Researcher: The target is a GNAT family acetyltransferase from Bacillales: MNANIQKEDNRFFINNEEGNMIAEITYISSGDSVITIDHTYVSDSLRGQGIAGKLLENVVQEARSKGYKIVPACSYAKAVFDRKSEYQDLLAK

The starting minibinder is: NEDVDTPATRNAAHKRLRDIKTEMYKKLPKFNKKQAKVFYIYIEKFKKLRDELDENIFNKKKRKKILKEIDKLFKEFLKEVKKASQ

Backbone model:
């Protein structure tokens, strides 16, 4: 078991056993009930495990739960929102 | 060893940049048109510095240089926003 996603206000992240952050997705309150996803990072040690997608899925679930709309402002989030029709209702205008 | 190259100091470097971006985005809704232009110029510069930080987080020398650049860039941003309010 090597990928435990943790949550803080405005981020989901993974630390390794040494305490180094090795993956995260961050979002920022950027308007009335709008969040901007500003960064997604996954270290090379986690490459090929779909971690970026799992991190984003957590943000999407948070947005649906809280009634937020999303501005995908990082390259990974932009790409996923371009191809996943099921996320389109969350796009902020 | 009281060395500054620990998991805590590496995570703090990421947090410094995260906190700066948060402050910038909090200000954005209150910016006039000139200030918003400054915001979009600088947010792209911070995105590039974040990518560079991610790539070099275990290189203490490069990490320290990037942190100095982050602080310099944020001071420049604040000055440019102030100019744009006048």
């Amino acid at each position: 078991m090597n990928a435990n996603i943790q949550k803080e206000d405005n981020r989901f992240f993974i630390n390794n056993e040494e305490g180094n952050m090795i993956a995260e997705i961050t979002y920022i309150s950027s308007g009335d009930s709008v969040i901007t996803i500003d960064h997604t990072y996954v270290s090379d040690s986690l490459r090929g495990q779909g971690i970026a997608g799992k991190l984003l899925e957590n943000v999407v679930q948070e947005a649906r739960s809280k009634g937020y709309k999303i501005v995908p402002a990082c390259s990974y989030a932009k790409a996923v929102f371009d191809r996943k029709s099921e996320y389109q209702d969350l796009l902020a205008k | 060893n009281e060395d500054v190259d620990t998991p805590a100091t590496r995570n703090a470097a990421h947090k410094r940049l995260r906190d700066i971006k948060t402050e910038m985005y909090k200000k954005l809704p209150k910016f006039n048109k000139k200030q918003a232009k400054v915001f979009y110029i600088y947010i792209e510069k911070f995105k590039k510095l974040r990518d560079e930080l991610d790539e070099n987080i275990f290189n203490k020398k490069k990490r320290k240089k990037i942190l100095k650049e982050i602080d310099k860039l944020f001071k420049e941003f604040l000055k440019e926003v102030k100019k744009a309010s006048q």

Modeller: All structures and outcomes here come from computation, and none from experiment.

Researcher: What does lysine 47 to methionine do in the binder's second helix?

Modeller: It ranks worse. Lys47 hydrogen bonds to the backbone of target Ala73, while methionine has no side-chain donor and only grazes that residue. New hydrogen bonds from binder Lys21 to the target's Asp38 backbone and from binder Arg50 to target His39 apparently do not compensate. The starting design remains the parent, the one each mutation is made on.

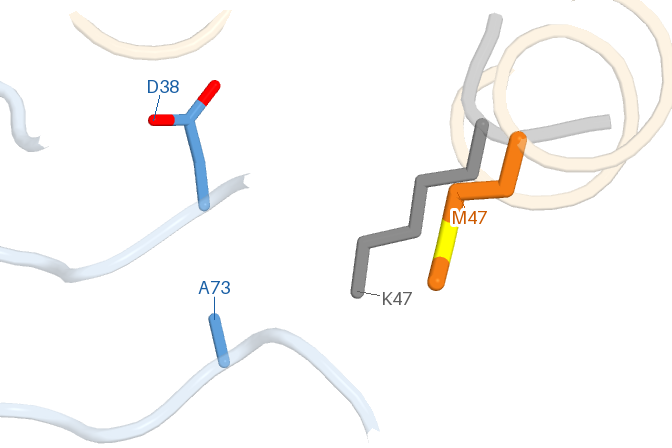
Lysine 47 to methionine, with the old side chain gray, the new one orange, and target Asp38 and Ala73 blue. Dashes in these pictures mark polar contacts in a single prediction; some don't hold up in repeat predictions, and the text doesn't count them.

Researcher: And proline 7 to tyrosine, in the first helix?

Modeller: That ranks far worse. Pro7 rests against target Glu18, Gly19 and Asn20. A bulky aromatic ring may not fit there, but the variant has no reliable placement on the target, so that is an inference.

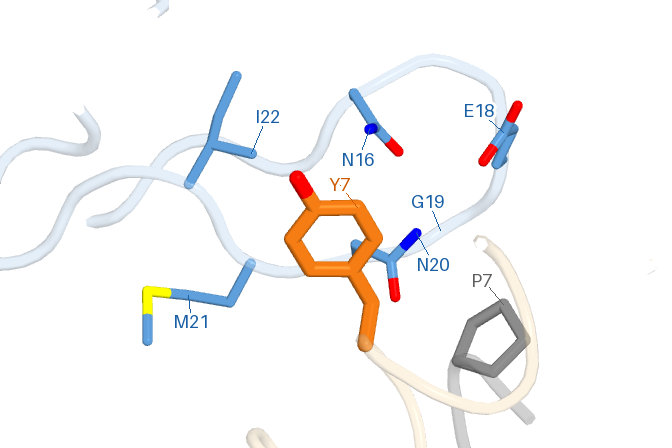
Proline 7 to tyrosine, laid onto the parent's pose, near target Glu18, Gly19 and Asn20.

Researcher: How about arginine 10 to methionine, a turn further along?

Modeller: It also ranks far worse. Arg10 hydrogen bonds to target Asn20. Methionine keeps a long chain but drops the polar tip, which may be why the predicted pose becomes uncertain.

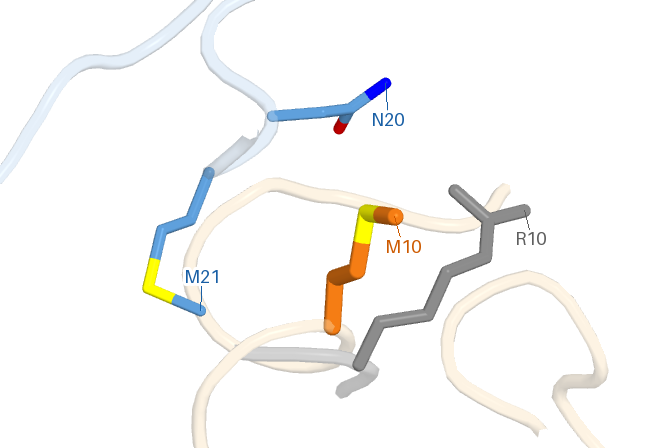
Arginine 10 to methionine, with target Asn20 and Met21.

Researcher: What comes of arginine 18 to tyrosine, in the same helix?

Modeller: The design ranks worse. Arg18 forms a salt bridge with target Glu24 and lies against target Thr26 and Arg11, despite the latter's like charge. Tyrosine touches the target's Thr26 and Ile28 and hydrogen bonds to its Tyr27 backbone, while binder Lys21 meets target Asp38. The lost salt bridge seems to outweigh these gains.

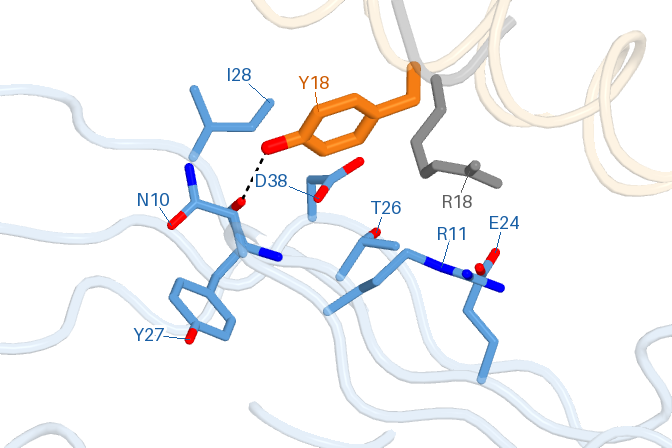
Arginine 18 to tyrosine, with target Arg11, Glu24, Thr26, Tyr27 and Ile28.

Researcher: And proline 29 to asparagine, later in that helix?

Modeller: The ranking is essentially unchanged, so the parent stays. Pro29 has no lasting contact with the target, and asparagine only brushes target Ser30 and Gly31, probably too lightly to matter.

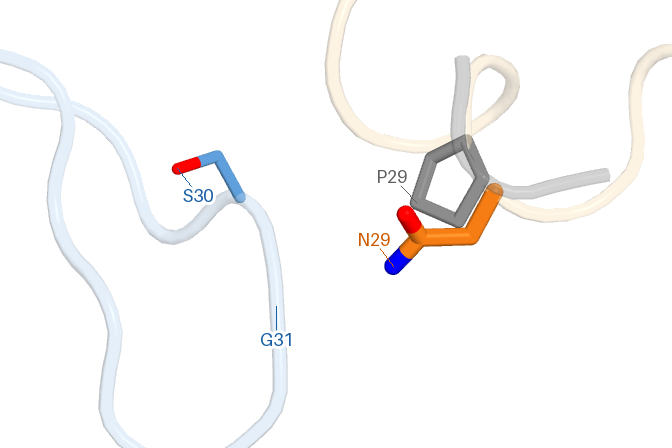
Proline 29 to asparagine, with target Ser30 and Gly31.

Researcher: How does arginine 10 to lysine fare?

Modeller: Far worse than the parent, with no dependable pose. Lysine keeps the positive charge, so charge alone appears insufficient. Since methionine also falls short, the hydrogen bond to target Asn20 may need the reach and geometry of arginine's guanidinium group.

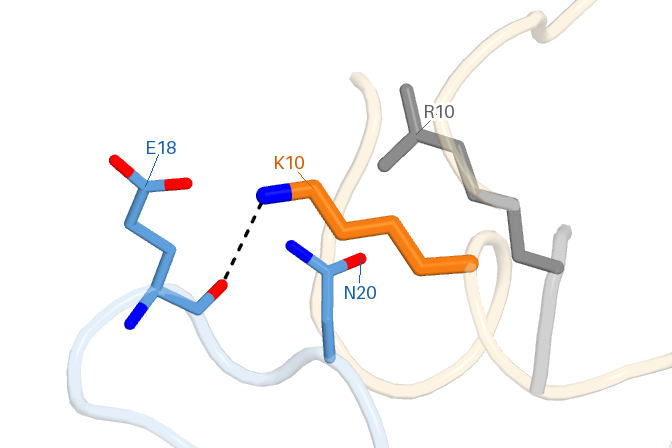
Arginine 10 to lysine, with target Glu18 and Asn20.

Researcher: What about proline 7 to valine?

Modeller: This ranks far worse, and the binder's placement is unresolved. Valine is close to proline in size, so bulk cannot explain both this round and the tyrosine one. Proline's ring may give a particular fit against target Glu18 through Asn20.

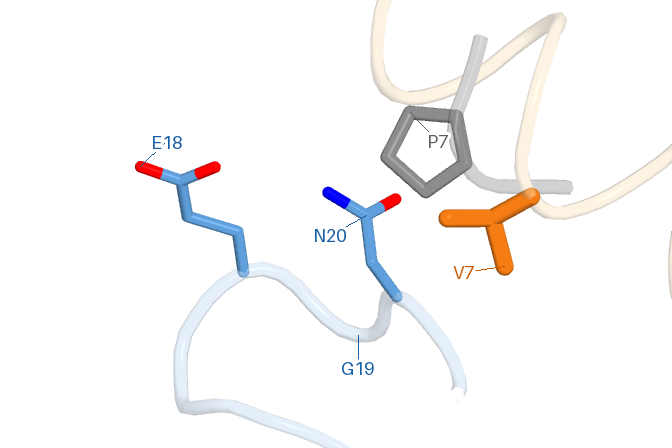
Proline 7 to valine, with target Glu18, Gly19 and Asn20.

Researcher: Where does arginine 18 to methionine land?

Modeller: It ranks worse. Methionine lies against target Thr26 and Ile28 but cannot form the salt bridge to target Glu24. As with tyrosine, removing the like charge near target Arg11 does not seem to repay that loss.

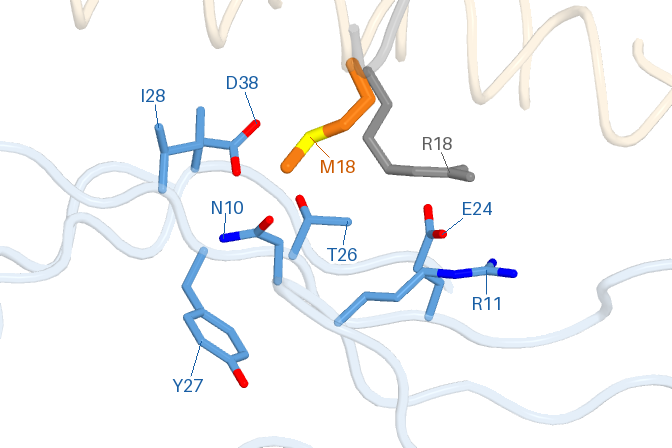
Arginine 18 to methionine, with target Arg11, Glu24, Thr26 and Ile28.

Researcher: And asparagine 11 to valine, in the first helix?

Modeller: The mutation ranks far worse. Asn11 hydrogen bonds to the target backbone at Gly19 and Met21. Valine's side chain cannot do that, and its branching is less suited to a helix. Either could contribute, as there is no trustworthy pose to inspect.

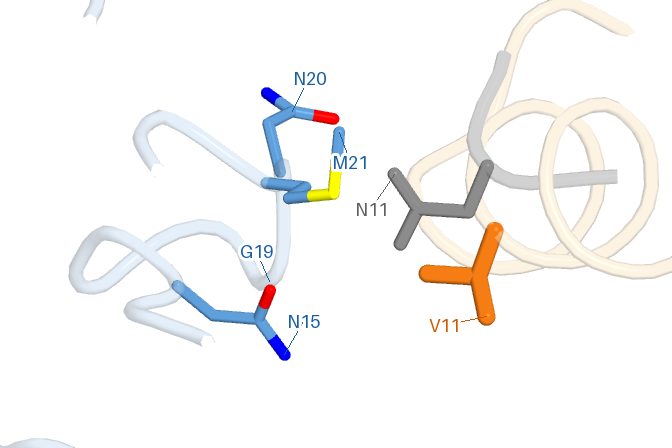
Asparagine 11 to valine, with target Asn15, Gly19, Asn20 and Met21.

Researcher: In the second helix, what does arginine 50 to lysine do?

Modeller: It ranks worse. Arg50 forms a salt bridge with target Glu24 and leans on target His39. Lysine keeps the histidine contact but loses the bridge despite its charge, perhaps because it is shorter.

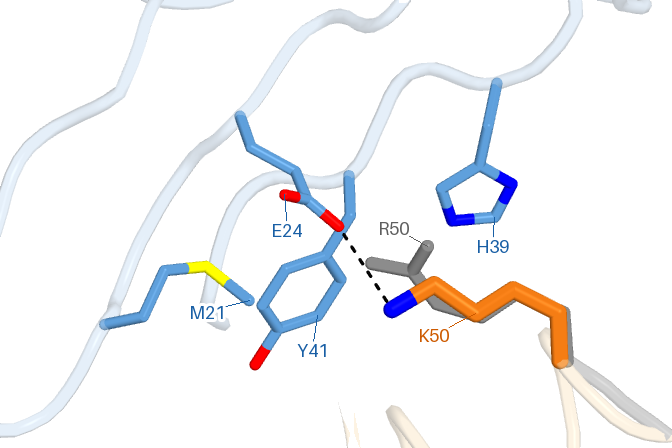
Arginine 50 to lysine, with target Glu24 and His39.

Researcher: How does proline 7 to threonine compare with the parent?

Modeller: Far worse, with no reliable pose. A small polar residue does not replace proline against target Glu18, Gly19 and Asn20 either. The mutations here all suggest a need for the ring's shape or its restraint on the backbone.

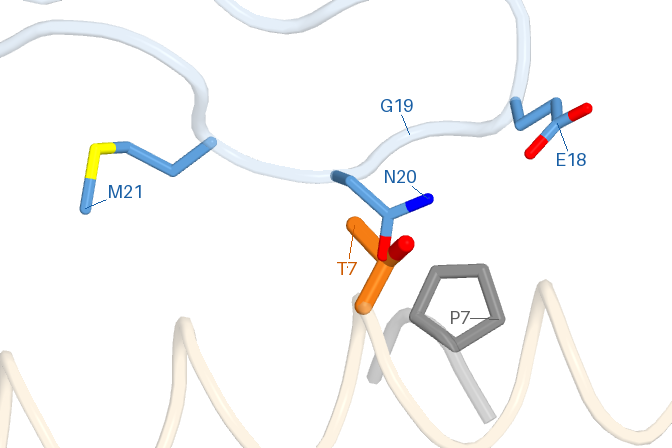
Proline 7 to threonine, laid onto the parent's pose, near target Glu18, Gly19 and Asn20.

Researcher: What about arginine 50 to isoleucine?

Modeller: That variant ranks worse. Isoleucine still touches target His39, and binder Lys21 picks up a contact with target Asp38, but the bridge to target Glu24 is gone. Lysine at position 50 loses the same bridge, making it the likely cause.

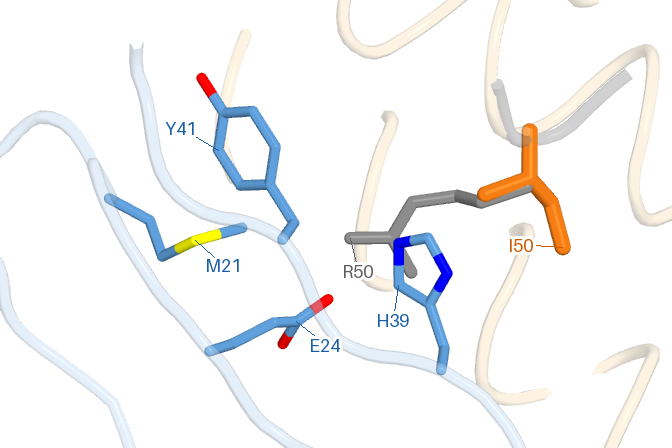
Arginine 50 to isoleucine, with target Glu24 and His39.

Researcher: And arginine 18 to alanine?

Modeller: It ranks far worse, and the pose is uncertain. Alanine is too short to offer arginine's packing and has no charge to pair with target Glu24. Tyrosine and methionine keep contact with target Thr26 and cost less, which suggests that both bulk and charge count here.

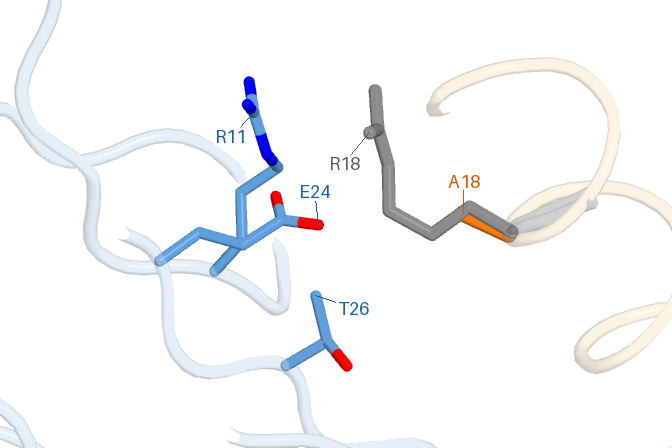
Arginine 18 to alanine, laid onto the parent's pose, with target Arg11, Glu24 and Thr26.

Researcher: What happens with isoleucine 70 to valine, in the third helix?

Modeller: It ranks better and becomes the parent. Neither residue makes a steady contact with the target, so contacts do not explain the gain. The smaller side chain might alter how the binder's helices fit together.

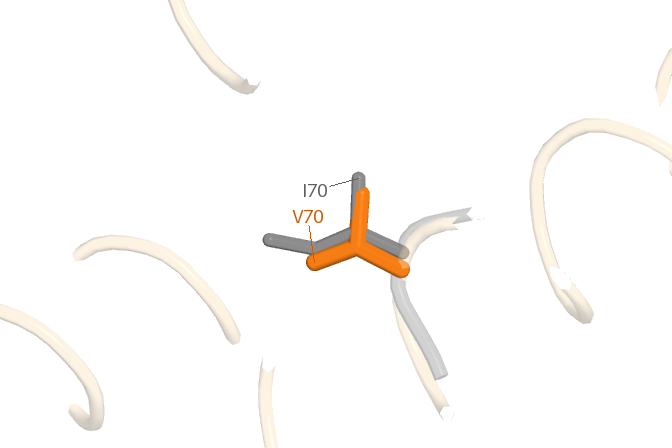
Isoleucine 70 to valine, with no target residue near enough to draw.

Researcher: And leucine 17 to alanine, in the first helix?

Modeller: This ranks better than the Val70 parent and is carried forward. Position 17 has no lasting target contact before or after, but binder His14 now meets target Tyr41, and binder Arg50 gains a salt bridge with target Asp38. The effect looks indirect, with the smaller residue perhaps letting nearby side chains settle differently.

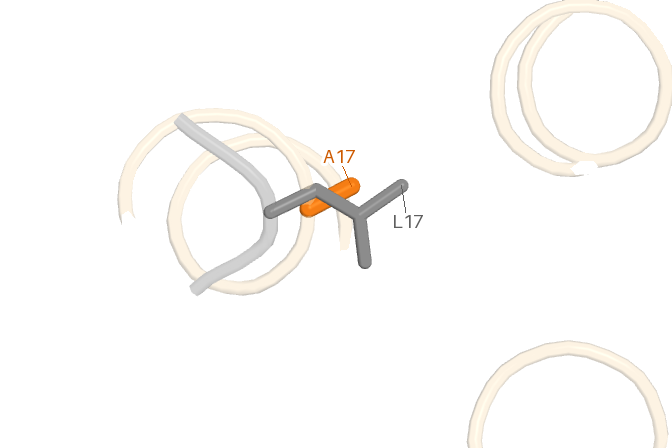
Leucine 17 to alanine, with no target residue near enough to draw.

Researcher: What does lysine 21 to alanine do, a turn along that helix?

Modeller: It ranks better and is kept. In the current parent, Lys21 lies against target Asp38, forming a salt bridge with it and a hydrogen bond to its backbone. Alanine only skims target Ile28 and Asp38, while binder Lys26 gains a contact with target Ile28. The contacts do not fully explain the result. Holding a flexible lysine in place and stripping its water may cost more than it returns, especially with binder Arg50 already paired to that aspartate.

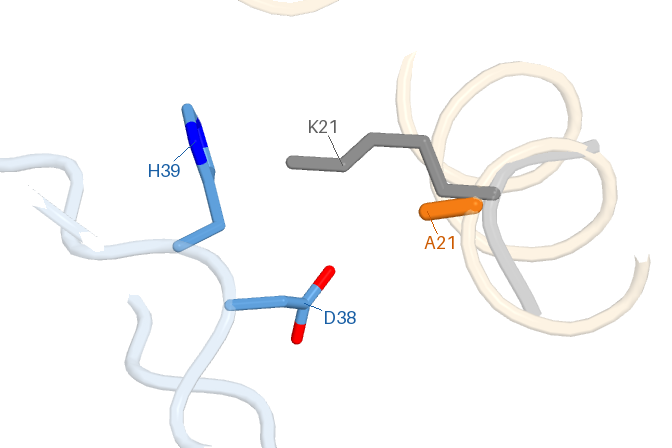
Lysine 21 to alanine, with target Asp38 and His39.

Researcher: Which design ranks best overall?

Modeller: The one combining isoleucine 70 to valine, leucine 17 to alanine and lysine 21 to alanine. It ranks far better than the start, and its interface is predicted with confidence. Its sequence is: NEDVDTPATRNAAHKRARDIATEMYKKLPKFNKKQAKVFYIYIEKFKKLRDELDENIFNKKKRKKILKEVDKLFKEFLKEVKKASQ

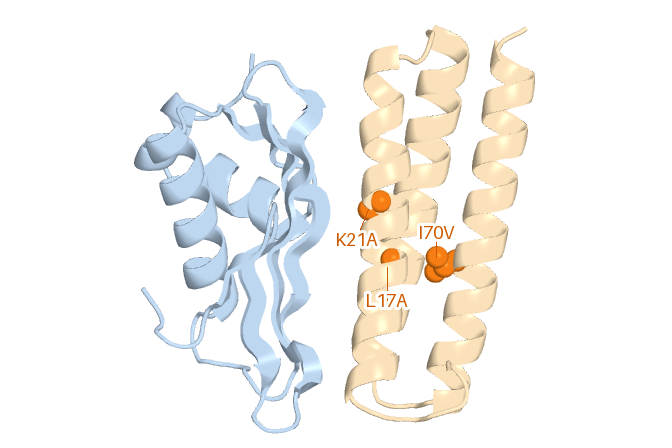
The whole final complex, with the target pale blue, the binder pale orange and the side chains that differ from the start as orange spheres.

Researcher: What does this target want from a binder?

Modeller: The predictions favor a precise fit to the target stretch from Glu18 to Met21, with proline's ring at binder position 7, arginine's hydrogen-bonding tip at 10 and asparagine's amide at 11. They favor arginines at 18 and 50 to pair with target Glu24, the latter also reaching target Asp38, and a donor such as lysine at 47 for the backbone of target Ala73. Binder His14, Tyr25, Lys26, Asp54 and Phe58 complete the modelled interface, though no round tests them.

Smaller side chains are favored at binder positions 17, 21 and 70, each judged only in the parent of its round. The predictions disfavor replacing Pro7, trading the polar contacts at 10, 11, 18, 47 or 50 for hydrophobic side chains, and treating lysine as a stand-in for arginine at 10 or 50.